The target is an ABM domain-containing protein from Acinetobacter nectaris.

Target sequence: MINIIATIAFDQSEIQRAQEKLQRMLLPSRAEKGNIQYLLYQDQTEKGCFVFYEIWENLNAFEQHKESSHFCQLIEYVNEHAKHVDIKQLSSLDV

Starting minibinder sequence: MKLKKFRLKLREFQGEFVRVYARKDGDNTIVRFMMRSEEMAKKLKKFLEEFLKEKDAKDGKVKLKKKDGFFIIEMKAKMRMSDFLLF

Co-folded model of the target and the binder:
């Protein structure tokens, strides 16, 4: 399983539009083959900071997600408007 | 090099990345790839340097540094953050 935390930061002036663009990822990504989890969070104090929590069945499923039209549309918005992006792969410690 | 071809080549390293960070710095993008394998980090550095030469991006830089048991490839170039996003 591939576990991802993706953090995307925006200026305060971008928050509402960013939230709308990021929320549009949820249903299409959850419908993809090999998606196990796809969640979006907003930091409670840094409102321009958004976090995706993603679980993909395997690396191929995650790579196919990055070929999707919804992913490609989001990364164009992120490139133009985000201050920074931080993508971490996590090891599960679940028992 | 077309963006799709660059992304496909970069994805050959996807299994090695424990963290990818990218931000804007004026007209440049700064990206950092964090990896555990020195061998794969050296291959990535060479790939990125060759890519910059092919694009004639003479102001582009690629650095490799070691930190806390990880290898970090840092690239600064006039490119879009979207060229490196792997999430």
């Amino acid at each position: 399983m591939i576990n991802i935390i993706a953090t995307i930061a925006f200026d305060q002036s971008e928050i509402q539009r960013a939230q709308e663009k990021l929320q549009r990822m949820l249903l299409p990504s959850r419908a993809e083959k090999g998606n196990i989890q796809y969640l979006l969070y907003q930091d409670q104090t840094e409102k321009g900071c958004f976090v995706f929590y993603e679980i993909w069945e395997n690396l191929n499923a995650f790579e196919q997600h990055k070929e999707s039209s919804h992913f490609c549309q989001l990364i164009e918005y992120v490139n133009e408007h985000a201050k920074h992006v931080d993508i971490k792969q996590l090891s599960s410690l679940d028992v | 090099m077309k963006l799709k071809k660059f992304r496909l080549k970069l994805r050959e390293f996807q299994g090695e990345f424990v963290r990818v960070y990218a931000r804007k710095d004026g007209d440049n993008t700064i990206v950092r790839f964090m990896m555990r394998s020195e061998e794969m980090a050296k291959k990535l550095k060479k790939f990125l340097e060759e890519f910059l030469k092919e694009k004639d991006a003479k102001d582009g830089k690629v650095k490799l540094k070691k930190k806390d048991g990880f290898f970090i490839i840092e690239m600064k170039a006039k490119m879009r953050m979207s060229d490196f996003l792997l999430f």

All structures are computer models, and all effects on binding are predicted from them rather than measured.

The first mutant is R19→I/K24→Q/R80→K/L85→M. In the starting binder, R19 forms a salt bridge with target D86, K24 hydrogen-bonds to the backbone of target N79, E80 and K83, and R80 and L85 rest on target N79 and V85, respectively. When introduced into this binder, these mutations are predicted to impair binding severely. No reliable pose emerges, so the cause cannot be traced.

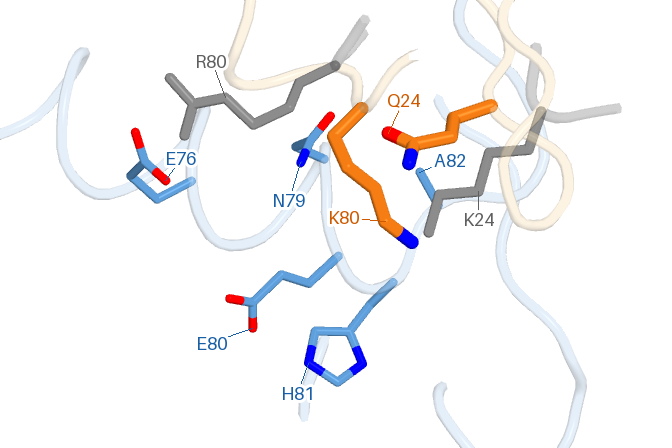
K24→Q/R80→K laid onto the starting pose near target E76 and N79–A82, with old side chains gray, new ones orange and target residues blue. The close-ups each come from a single predicted structure, whose polar contacts are dashed; the description keeps to bonds found in a majority of the models.

R19→Y/L86→D replaces the strand arginine and a helical leucine with no steady target contact. If these mutations are made, binding is likely to be poorer. Y19 lies against target D86 and K88 without a salt bridge, and the new aspartate only grazes target K66 and F71. The lost charge pair may be responsible.

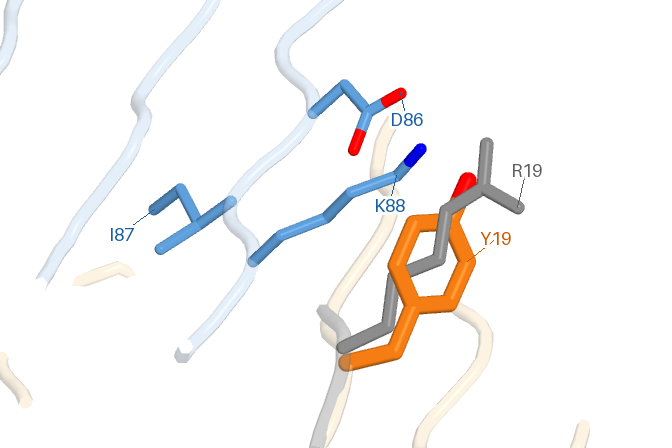
R19→Y with target D86, I87 and K88.

R19→L/M81→L alters the same arginine and a helical methionine that touches target A82 and hydrogen-bonds through its backbone to target N79. The likely effect is that binding gets weaker. L81 keeps that bond and rests on target V78 and N79, but L19 contacts only target K88, perhaps leaving target D86 short of a partner.

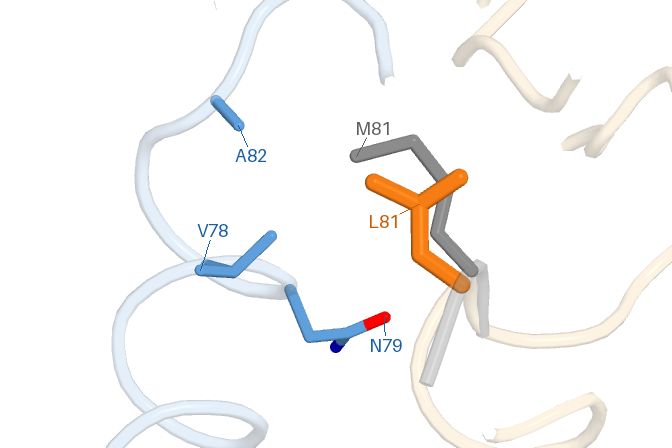
M81→L with target V78, N79 and A82.

In F17→I/V18→L/F87→M, loop residue F17 initially skims target Q89, V18 pairs with the backbone of that residue, and the terminal F87 lies on target F71, V85 and I87. It would seem that these mutations leave predicted affinity higher. L18 preserves the pairing, while I17 and M87 gain backbone hydrogen bonds to target Q89 and K66, respectively. The added bonds may outweigh the lost aromatic packing. This mutant becomes the best design so far.

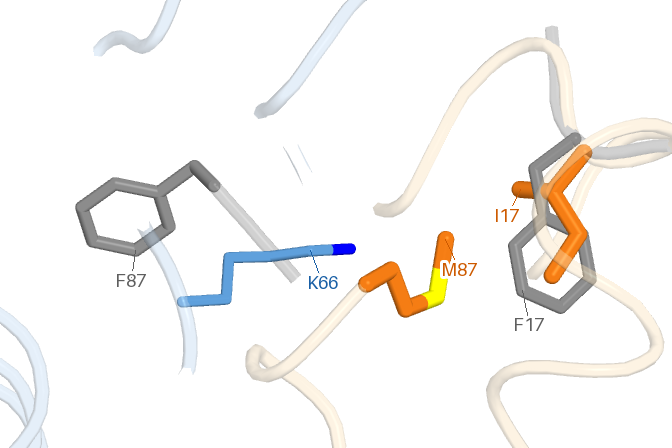
F87→M/F17→I with target K66, the old binder laid onto the new pose.

R7→H/R11→Q/R19→E/K24→Y changes R7, which has no steady contact, the arginines bridging to target E67 and D86, and the lysine bonded to the target backbone. With these mutations, the modelled association seems to deteriorate. Both salt bridges vanish, and E19 puts a like charge beside target D86, probably unfavorably. Y24 bonds to target N79 but loses target E80 and K83.

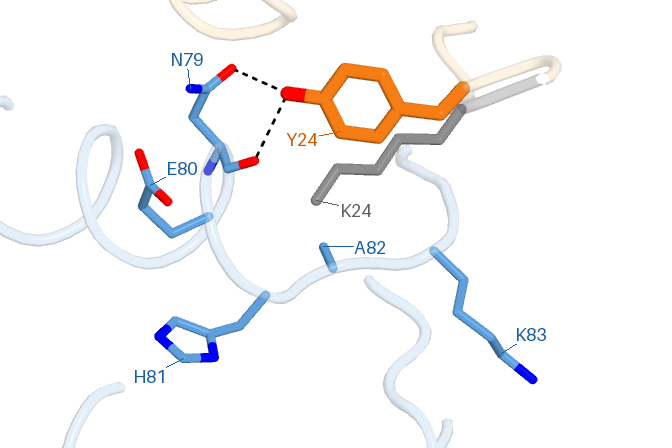
K24→Y with target N79–K83.

R11→L/M81→P/S82→G/L86→M is evaluated next. R11 pairs with target E67, M81 and S82 make backbone bonds to target N79 and touch target V85 and I75, respectively, and L86 now rests on target F71. This binder is predicted to bind more weakly than the best design so far. L11 forms no salt bridge, and G82 and M86 lose the packing on target I75 and F71. Proline lacks an amide hydrogen, which likely explains the missing bond from binder position 81.

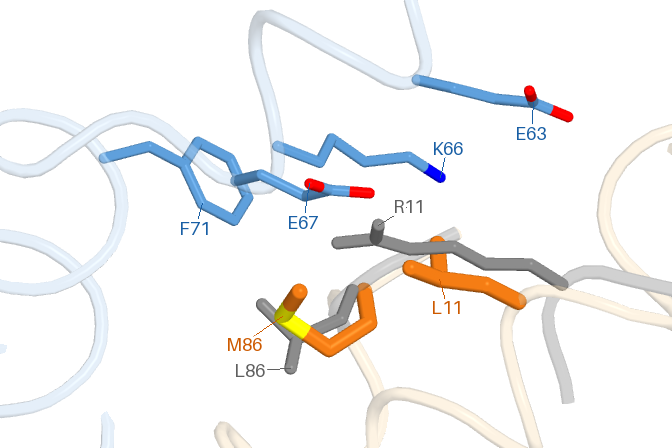
L86→M/R11→L with target E63, K66, E67 and F71.

L18→V/K24→Y/S82→F changes two strand residues bonded to the target backbone and the small helical residue beside target I75 and N79. When introduced, these mutations are predicted to impair binding. V18 stays paired, but Y24 again loses target E80 and K83. F82 reaches target V78 and V85, and its bulk may displace its neighbors: binder R80 loses a salt bridge to target E76, and M81 its bond to target N79.

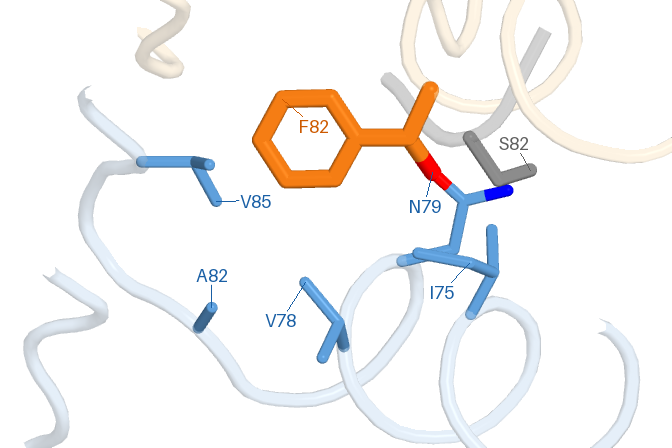
S82→F with target I75, V78, N79, A82 and V85.

R19→Q/V20→T replaces the partner of target D86 and a valine paired with the backbone of target I87. If these mutations are made, binding is likely to be comparable. T20 maintains the pairing, and Q19 hydrogen-bonds to target D86, suggesting that a neutral polar partner can stand in for the salt bridge. The mutations are not retained.

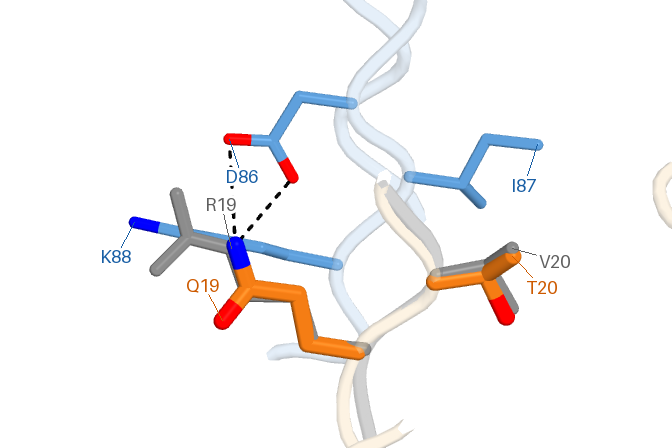
R19→Q/V20→T with target D86, I87 and K88.

In R11→G/A22→I/D27→E/S82→A, the original R11 bridges to target E67, A22 pairs with target V85, D27 has no steady contact, and S82 touches target I75 and N79. The likely effect is that binding gets neither stronger nor weaker. I22 and A82 keep their backbone bonds, while G11 loses contact. The R11 salt bridge thus appears dispensable, or is offset by new packing of binder Q14 and L85 on target F62 and V78. The best design so far is unchanged.

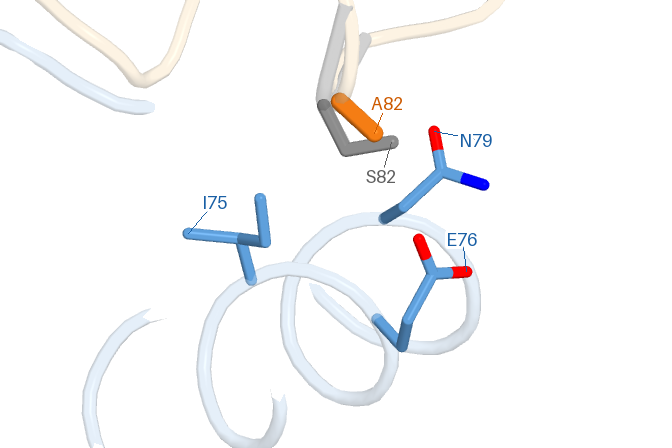
S82→A with target I75, E76 and N79.

Q14→W/A22→N/K24→L/S82→F replaces a helical glutamine that touches target L59 and hydrogen-bonds to target K66, along with the residues bonded to target V85, K83 and N79. It would seem that these mutations leave predicted affinity lower. W14 spreads over target L59, F62 and Q89 but loses the K66 bond. N22 and L24 remain paired, yet L24 cannot donate side-chain hydrogen bonds and F82 has no steady contact. Losses around target N79 probably outweigh any gain from tryptophan.

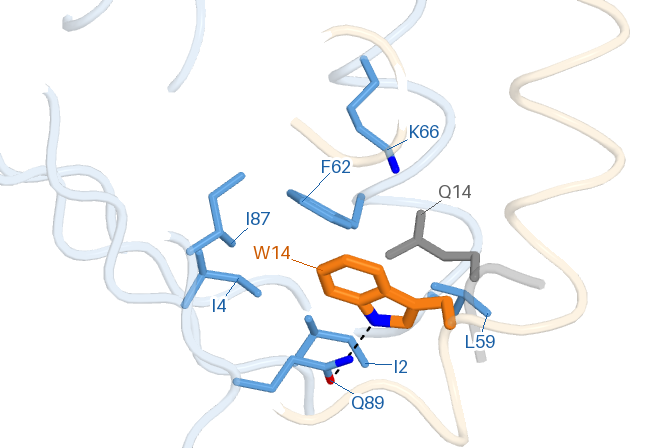
Q14→W with target I2, I4, L59, F62, K66, I87 and Q89.

K24→E/R80→Q/S82→P/L86→V changes three binder residues around target N79, including the arginine bridging to target E76, and the leucine on target F71. With these mutations, the modelled association seems to deteriorate. E24 keeps only its strand pairing, and the other three make just glancing contacts. Lysine probably suits position 24 because its amine can meet the free carbonyls at the end of the target helix, which glutamate would repel.

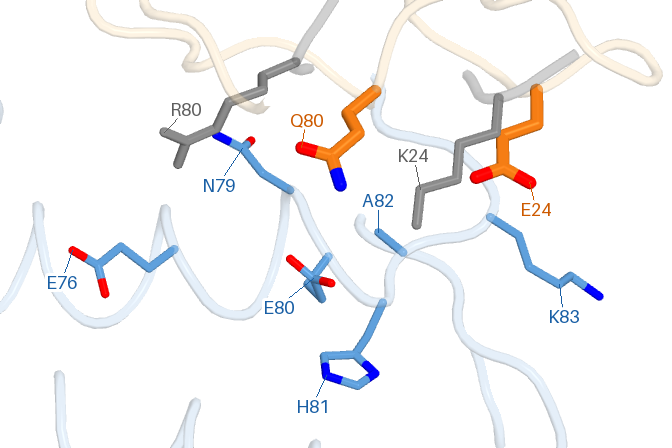
K24→E/R80→Q with target E76 and N79–K83.

R19→S/V20→I/Y21→F/R23→E is evaluated along the binder strand, where R19 and Y21 contact target D86, V20 pairs with target I87, and Y21 and R23 lean on target H84. This binder is predicted to bind more weakly than the best design so far. I20, F21 and E23 preserve their contacts, whereas S19 touches only target K88. Serine is plausibly too short to engage target D86.

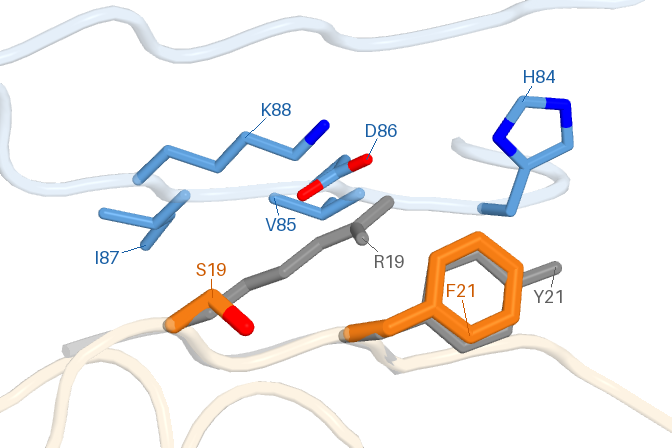
Y21→F/R19→S with target H84–K88.

G15→L/S82→A alters a helical glycine that scarcely reaches target L59 and the serine beside target I75 and N79. When introduced, these mutations are predicted to improve binding. L15 packs against target L59, and A82 keeps the serine's contacts. The new hydrophobic contact is a plausible cause, although both replacements also favor helix formation. This mutant becomes the best design so far.

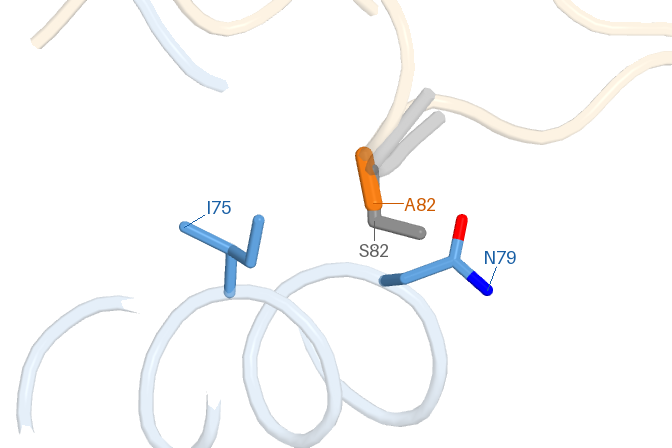
S82→A with target I75 and N79.

In R19→I/R23→Q/M81→L, the original residues contact target D86 and K88, target H84, and target N79 and V85, respectively. If these mutations are made, binding is likely to be much poorer. Q23 stays on target H84 and L81 broadens its packing, but I19 touches only target K88. The loss of the D86 interaction fits earlier mutants, though the contacts do not explain so large a drop.

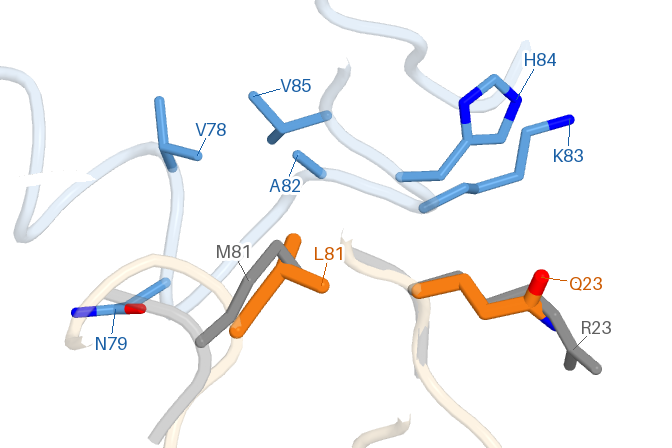
M81→L/R23→Q with target V78, N79 and A82–V85.

V20→I/A22→I/R23→E/L86→Q changes strand residues that meet target I87, V85 and H84, and a leucine that now only brushes target F62 and K66. The likely effect is that binding gets stronger. The strand contacts persist, while Q86 hydrogen-bonds to the backbone of target K66 and packs on target K66, F71 and I75. Glutamine may help by combining reach with a polar tip, and isoleucine suits strands, but no mutation is isolated. This mutant becomes the best design so far.

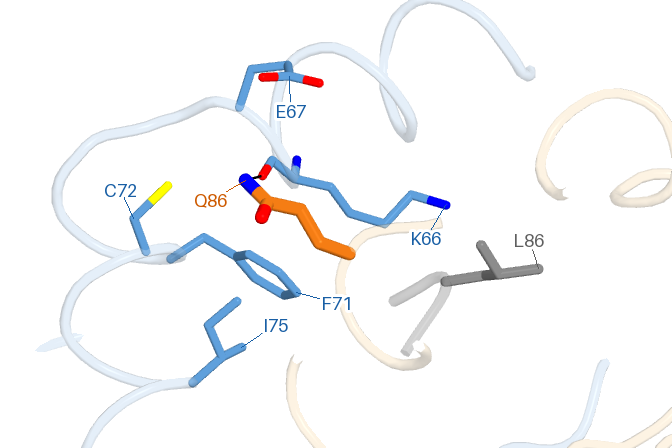
L86→Q with target K66, E67, F71, C72 and I75, the old binder laid onto the new pose.

L15→M/R80→E/M87→K replaces the leucine on target L59, the arginine bridging to target E76, and the methionine whose backbone bonds to target K66. It would seem that these mutations leave predicted affinity lower. M15 stays on target L59, E80 bonds to target N79, and K87 bridges to target E67. These contacts apparently fail to offset the lost E76 salt bridge and the lost hydrogen bonds from binder residues 14 and 87.

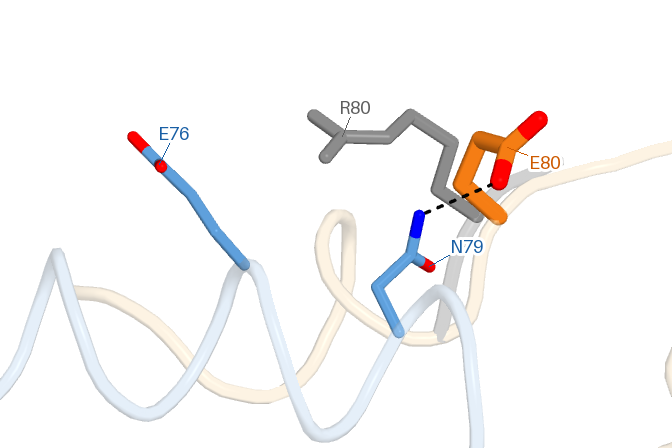
R80→E with target E76 and N79.

The best design overall carries G15→L/F17→I/V18→L/V20→I/A22→I/R23→E/S82→A/L86→Q/F87→M. It has a confidently modelled interface and is predicted to bind far better than the starting binder.

Final sequence: MKLKKFRLKLREFQLEILRIYIEKDGDNTIVRFMMRSEEMAKKLKKFLEEFLKEKDAKDGKVKLKKKDGFFIIEMKAKMRMADFLQM

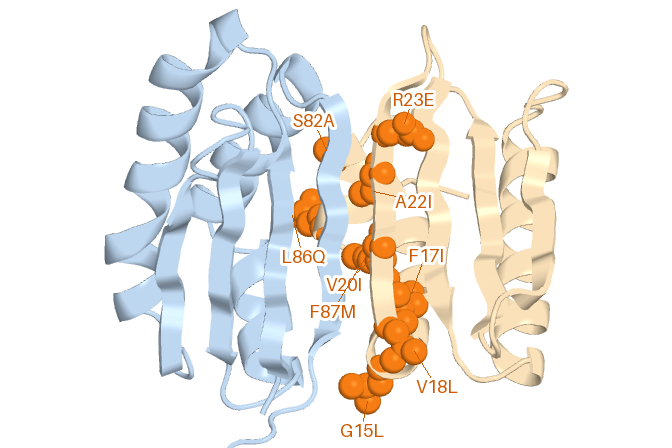
The final complex, with the target pale blue, the binder pale orange and side chains that differ from the start as orange spheres.

The predictions favor a binder whose residues 18, 20, 22 and 24 pair backbone to backbone with target Q89, I87, V85 and K83. On this strand they favor arginine or glutamine at 19 to engage target D86, and lysine at 24 for the carbonyls around target N79. Around the target helices, the preferred binder residues are arginine at 80 for target E76, methionine at 81 and a small alanine at 82 with backbones bonded to target N79, glutamine at 86 against target K66, F71 and I75, and leucine at 15 on target L59. Binder positions 11, 20, 22 and 23 appear more tolerant.

Features to avoid are nonpolar, aromatic, short or acidic residues at binder position 19, replacement of K24 or R80, proline at 81 or 82, and phenylalanine at 82. Because every mutant combines several mutations, these single-position preferences remain inferences.